The target was the pre-mRNA-splicing factor ISY1 homolog from Bilateria.

Target sequence: MPHSQERRPFLASECNELPKAEKWRRQIISEISKKVAQIQNAGLGEFKIRDLNDEINKLLREKGHWEVRIKELGGPDYRVRI

Starting nanobody, numbered sequentially along the chain: EVKLVESGGGLVQPGGSLRLSCAASGSISSLLKVGWYRQTPGKQRDLVADILSFGIINYGDSVKGRFTISRDNTKNTVYLQMNSLKPEDTAVYYCYGDSLHYGAYWGQGTQVTVSS

Modelled complex:
Amino acid sequence: MPHSQERRPFLASECNELPKAEKWRRQIISEISKKVAQIQNAGLGEFKIRDLNDEINKLLREKGHWEVRIKELGGPDYRVRI
Amino acid sequence: EVKLVESGGGLVQPGGSLRLSCAASGSISSLLKVGWYRQTPGKQRDLVADILSFGIINYGDSVKGRFTISRDNTKNTVYLQMNSLKPEDTAVYYCYGDSLHYGAYWGQGTQVTVSS
């Protein structure tokens, strides 16, 4: 049975493998993309929009932590793109 | 890719107003989020205000009601209108954007000094 259900570590510092850190970053991006699509749906109440916005901002902060870790592991510097 | 250049900083008296501009060299509409952070010496950058691509705006608690963020996609510019300025608002103000897939972009910063 494939082991496809590994949980994203709470602390990015616990991940020491660049390919895994990149995978976790992509997972966060996928989560954000789903919530952005939800927030754009017509008919949402103000409280749901606020909840989604809060979730998106939390995920953006978490994505930032993984981007720092990716740089530490020798990957690209996503936090300063030009 | 996007370059961000701030302008409009300066010295202002308490209670005064100042308007910051952030001009983008690429399409600002391609960014998921654009906004402003500020930093005082020895402290981390604090959120001032941001605006998401679909129009939702967030403010830091200390500036809500006094500052207004807006965006003009046709001019590729983000504005921060700062009213009722206090000495505590003294900081370097940074424009930033987050492209989601390609990371974050930061301006070089513009100094705002509120002094009697």

All structures and outcomes described here were computed, and none was measured in an experiment.

In the first round, the nanobody mutations Leu100→Tyr + Tyr102→Asn + Tyr105→Leu were predicted to destabilize the complex. In the starting CDR3, Leu100 had rested against target Ile29, Ile32 and Lys63, while both tyrosines had engaged target Arg81. The variant could not be placed reliably, and no single mutation could be blamed.

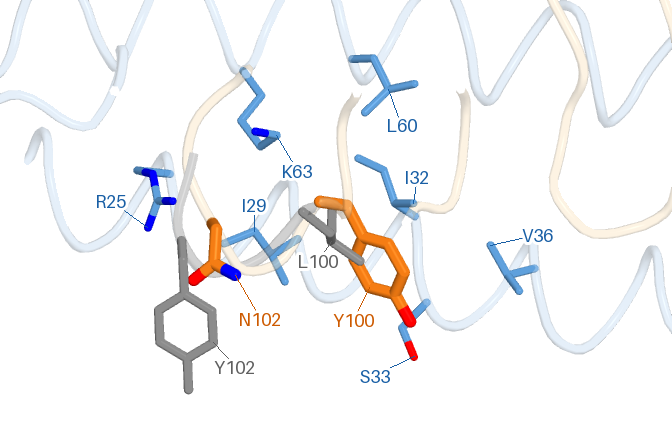
Leu100→Tyr and Tyr102→Asn, with old side chains in gray, new ones in orange, and target residues including Ile29, Ile32 and Lys63 in blue. The close-ups each come from a single predicted structure, whose polar contacts are dashed; the discussion ignores those that don't recur across predictions.

Lys33→Gly, in CDR1, decreased predicted affinity. The lysine had formed a hydrogen bond to target Asn57. With glycine, no dependable binding mode emerged, suggesting that this side chain helped to position the nanobody, directly or indirectly.

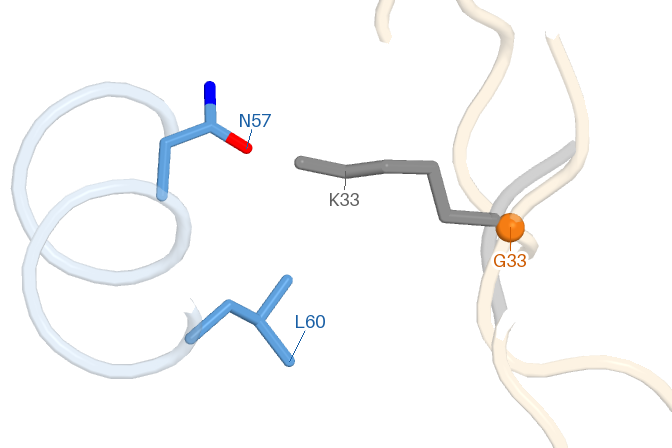
Lys33→Gly, overlaid on the earlier pose, with target Asn57 and Leu60.

Phe54→Tyr, in CDR2, was predicted to stabilize the complex greatly and was carried forward. Phenylalanine had lain against the target's helical residues Val36, Ile39 and Ile56. Tyrosine kept these contacts and also packed against target Asn53 and hydrogen-bonded to it. A ring tipped with a hydroxyl probably suited this hydrophobic patch with its polar edge.

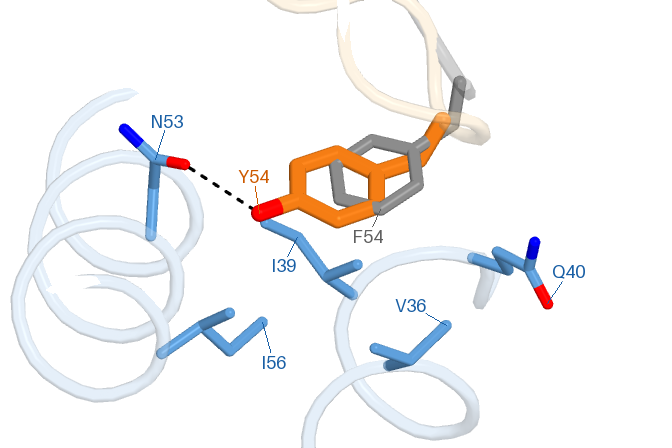
Phe54→Tyr with target Val36, Ile39, Asn53 and Ile56.

With Ser53→Phe + Tyr54→Gly + Ala104→Tyr, the modelled interaction became much weaker than in the best design so far. Binder Ala104 had paired its backbone with those of target Tyr78 and Arg81. Added bulk there or loss of the Tyr54 ring could have been costly, but the variant's placement was too uncertain to tell.

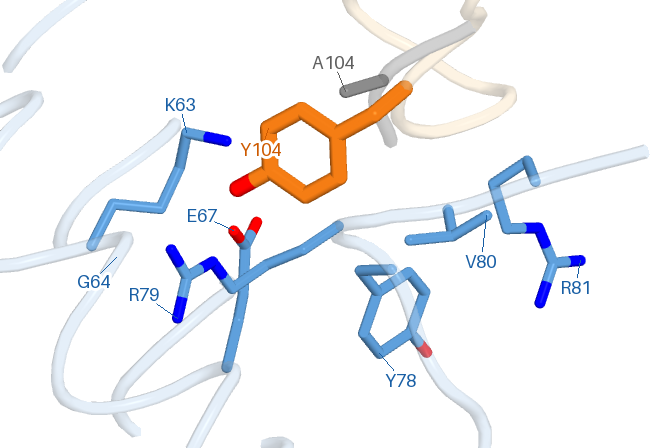
Ala104→Tyr, overlaid on the earlier pose, with target Tyr78, Arg79 and Arg81.

Ser53→Ile alone was computed to be unfavorable. Both residues only grazed target Val36, but contacts were lost in CDR3: Leu100 packing with target Lys63, His101 packing with target Ile29, and the Tyr102 backbone bond to target Arg81. The cost therefore seemed indirect.

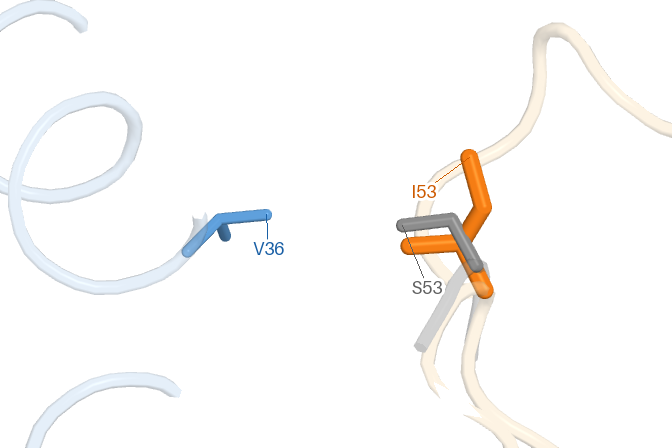
Ser53→Ile beside target Val36.

Predicted affinity fell sharply with Lys33→Ile. In the best design so far, the lysine merely brushed target Leu60 and no longer bonded to target Asn57. The variant had no reliable pose, and so marginal a contact did not explain the loss.

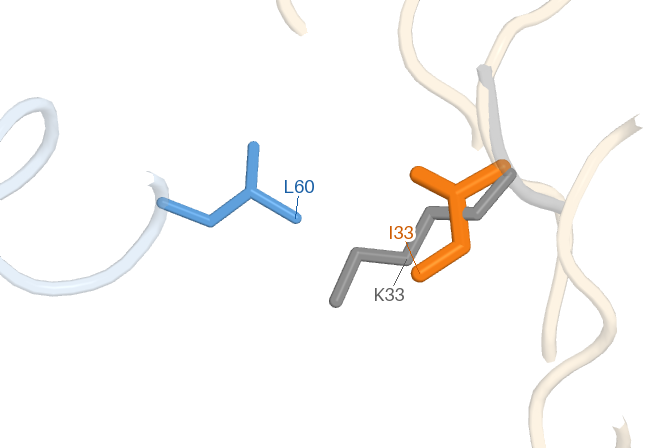
Lys33→Ile, overlaid on the earlier pose, with target Leu60.

Leu32→Tyr + Tyr54→Thr + Tyr105→Gln was predicted to destabilize the complex severely. Binder Leu32 had leaned on target Leu60, and binder Tyr105 on target Arg81. Threonine was probably too short to replace the Tyr54 ring, although the new contacts could not be established or the mutations separated.

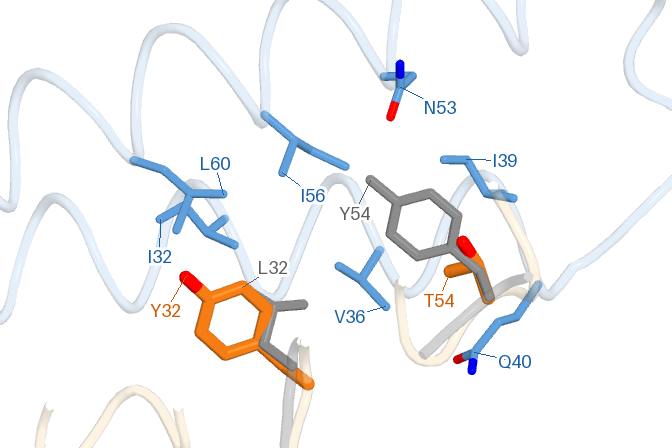
Tyr54→Thr and Leu32→Tyr with target Val36, Ile39, Asn53 and Leu60.

The next round, Tyr54→Val + Tyr102→Trp + Gly103→Trp, was computed to be highly unfavorable. No trustworthy pose was found. Valine lacked the hydroxyl that had bonded to target Asn53, and tryptophan may have been hard to fit where glycine had skirted target Arg25, Tyr78 and Arg81.

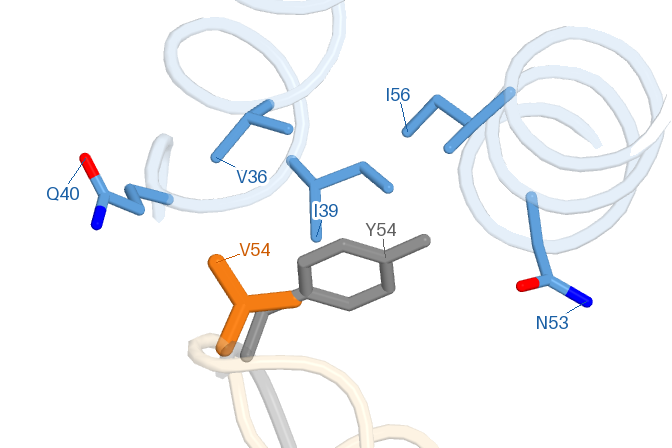
Tyr54→Val with target Val36, Ile39, Asn53 and Ile56.

Tyr102→Arg left predicted affinity essentially unchanged and was not kept. Either residue hydrogen-bonded to target Arg81 through its backbone, which probably explained why the side chain could be exchanged.

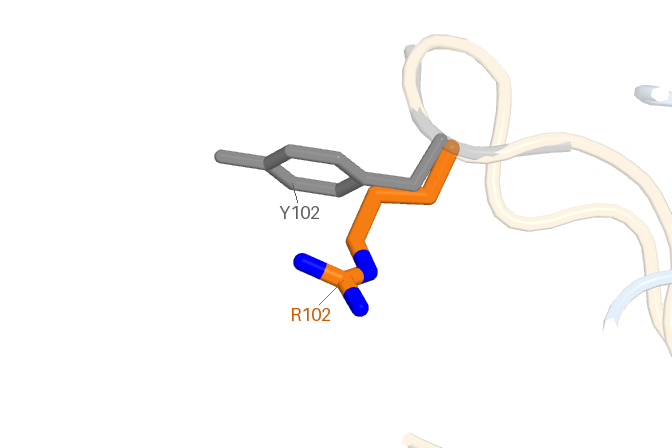
Tyr102→Arg, with no target residue near enough to be drawn.

Leu100→Thr + Ala104→Gly + Tyr105→Ile weakened the modelled interaction. Of the leucine's partners, threonine retained only target Ile32. Glycine lost the backbone pairing with target Tyr78 and Arg81, and isoleucine made no steady contact. Gains elsewhere, including a bond from binder Lys33 to target Asn57, apparently did not offset the looser CDR3.

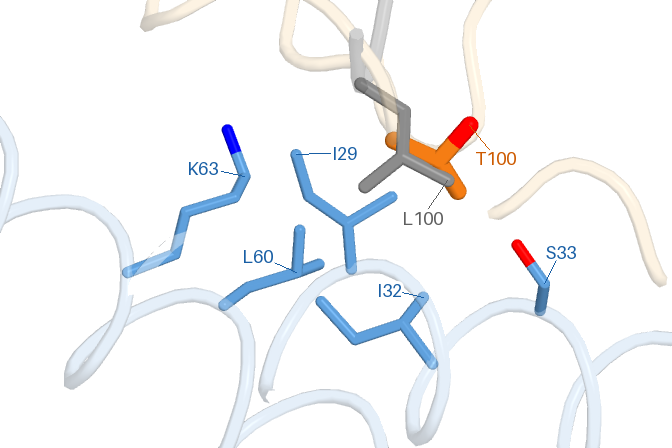
Leu100→Thr with target Ile29, Ile32 and Lys63.

Ser53→Ile + His101→Arg + Tyr102→Lys increased predicted affinity, and all were retained. The isoleucine lightly touched target Val36 and Gln40, while the arginine and lysine preserved backbone bonds to target Arg25 and Arg81, respectively. The histidine's packing against target Ile29 was lost, but binder Leu100 gained a backbone bond to target Lys63. Since Ser53→Ile alone had been unfavorable, the benefit presumably came from the other mutations or from the combination.

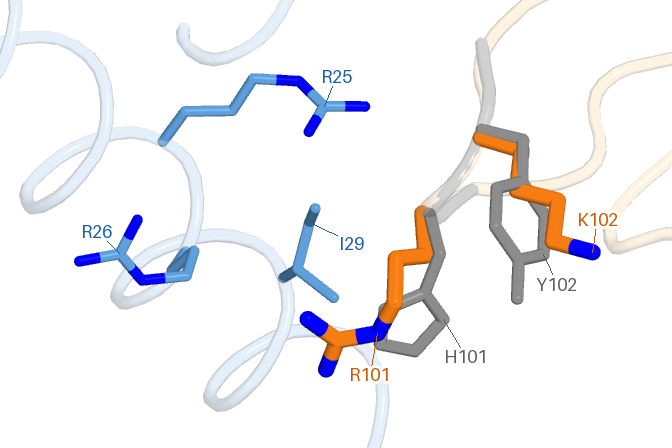
His101→Arg and Tyr102→Lys with target Arg25, Arg26 and Ile29.

Tyr54→Ser + Leu100→Trp + Arg101→His made the modelled interaction far weaker. Serine reached only target Ile39. Tryptophan lay against target Ile32, Ser33 and Val36, without the leucine's backbone bonds to target Arg25 and Lys63. These losses probably outweighed gains such as the histidine's renewed contact with target Ile29.

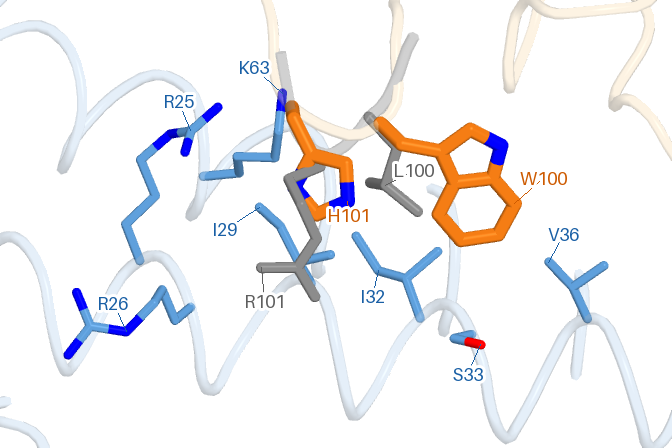
Leu100→Trp and Arg101→His with target Arg25, Ile29, Ile32 and Lys63.

Asp98→Leu was computed to be favorable and became part of the best design so far. The aspartate, salt-bridged to target Lys63 in the starting design, by now only skimmed target Leu60 and Lys63, as did the leucine. Binder Trp106 gained packing against target Val80, while binder Leu100 lost it with target Ile29, so the benefit may have come from a resettling of CDR3.

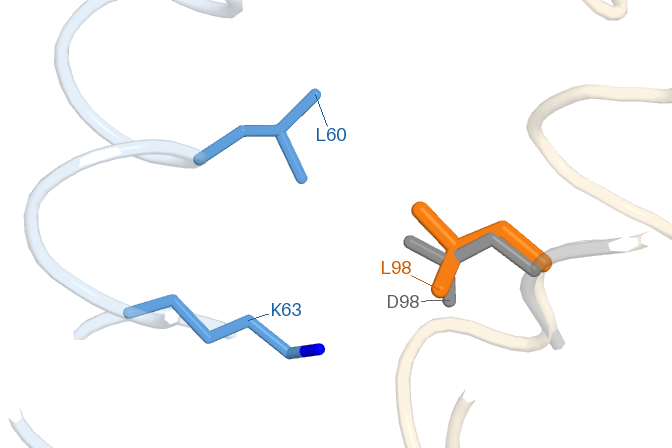
Asp98→Leu with target Leu60 and Lys63.

Ala104→Ser was predicted to be about neutral, and alanine stayed. Serine preserved the backbone pairing with target Tyr78 and Arg81 and the packing against target Arg79, although binder Trp106 lost its contact with target Val80. Either small side chain seemed compatible with this loop.

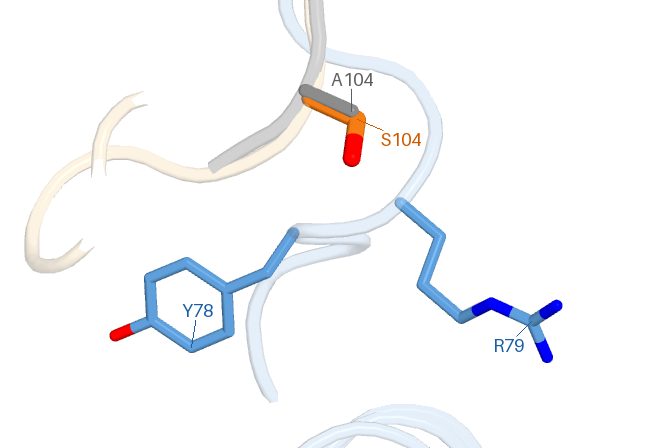
Ala104→Ser with target Tyr78 and Arg79.

The reversion Tyr54→Phe greatly decreased predicted affinity. The ring still met target Val36 and Ile39, and added Gln40, but lost target Asn53 and Ile56. As only the hydroxyl had been removed, this supported the inference that its hydrogen bond anchored the ring.

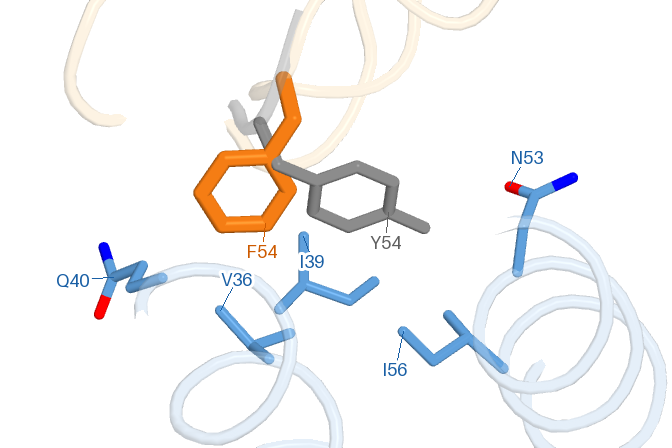
Tyr54→Phe with target Val36, Ile39, Gln40, Asn53 and Ile56.

Leu98→Pro was predicted to destabilize the complex strongly. Proline packed against target Leu60, but binder Tyr54 left target Asn53 and Ile56 and bonded to target Gln40 instead. Proline's restricted backbone may have altered how the whole nanobody sat.

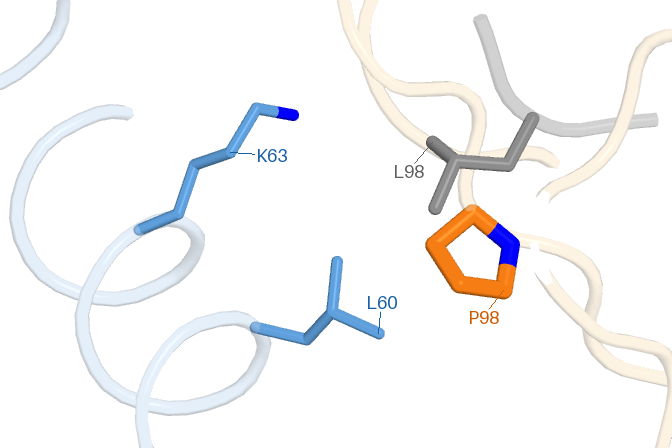
Leu98→Pro with target Leu60 and Lys63.

With Ile53→Arg + Arg101→Ile + Gly103→Tyr, predicted affinity decreased. Contacts at binder positions 53 and 101 were unchanged, and the tyrosine packed against target Asp77, Tyr78 and Arg81, hydrogen-bonding to the last. However, the binder's Lys102 backbone switched from target Arg81 to Arg25, and its Leu100 backbone released Arg25. This rearrangement may have cost more than the tyrosine added.

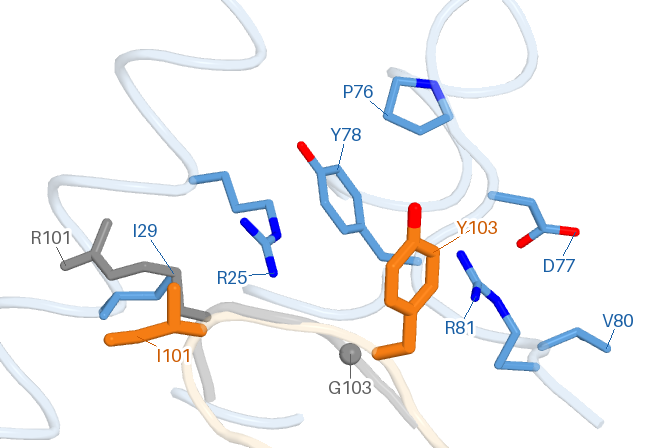
Gly103→Tyr and Arg101→Ile with target Arg25, Asp77, Tyr78 and Arg81.

Leu100→Asn was computed to be very unfavorable. Leucine had packed against target Ile32 and Lys63, with backbone bonds to target Arg25 and Lys63, whereas the variant could not be positioned with confidence. Asparagine, similar in size but polar, probably matched this nonpolar surface poorly.

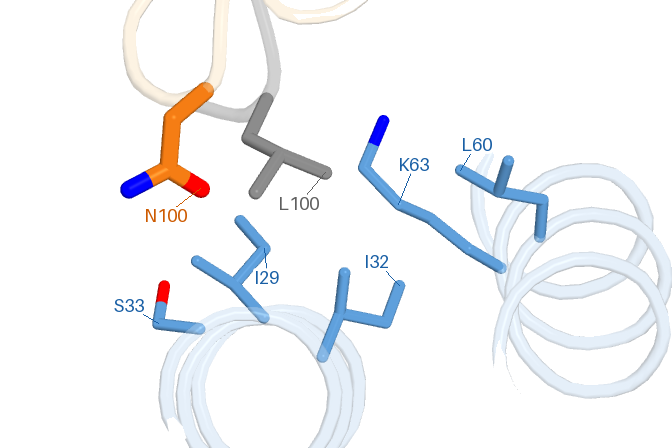
Leu100→Asn, overlaid on the earlier pose, with target Ile29, Ile32 and Lys63.

The best design overall carried Ser53→Ile + Phe54→Tyr + Asp98→Leu + His101→Arg + Tyr102→Lys. Its predicted affinity was far higher than that of the starting nanobody, and its interface was modelled with confidence.

Final sequence: EVKLVESGGGLVQPGGSLRLSCAASGSISSLLKVGWYRQTPGKQRDLVADILIYGIINYGDSVKGRFTISRDNTKNTVYLQMNSLKPEDTAVYYCYGLSLRKGAYWGQGTQVTVSS

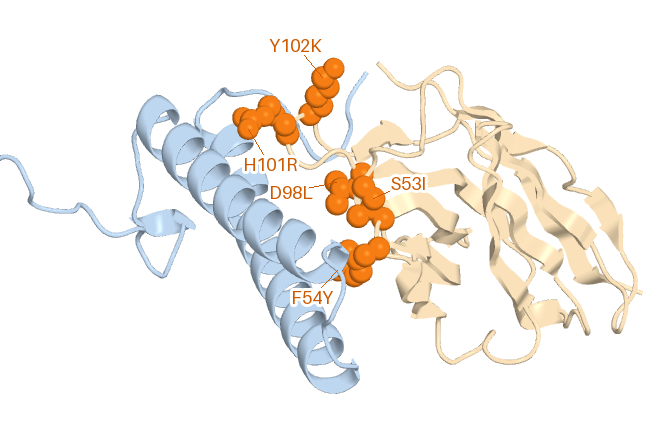
The final complex, with the target in pale blue, the binder in pale orange, and side chains that differ from the start as orange spheres.

Taken together, the predictions favored tyrosine at binder position 54, its ring covering target Val36, Ile39 and Ile56 and its hydroxyl reaching target Asn53. They also favored a medium-sized hydrophobic residue, leucine, at binder position 100 against target Ile32 and Lys63. Binder positions 101, 102 and 104 held target Arg25, Tyr78 and Arg81 through backbone bonds, with basic residues accommodated at the first two and alanine or serine at the third. Binder Leu32, Ile56, Tyr105 and Trp106 supplied the surrounding packing, and leucine was preferred to aspartate at position 98. In the binder, the predictions disfavored removing the Tyr54 hydroxyl, making position 100 polar, placing proline at 98, and replacing Lys33 with glycine or isoleucine.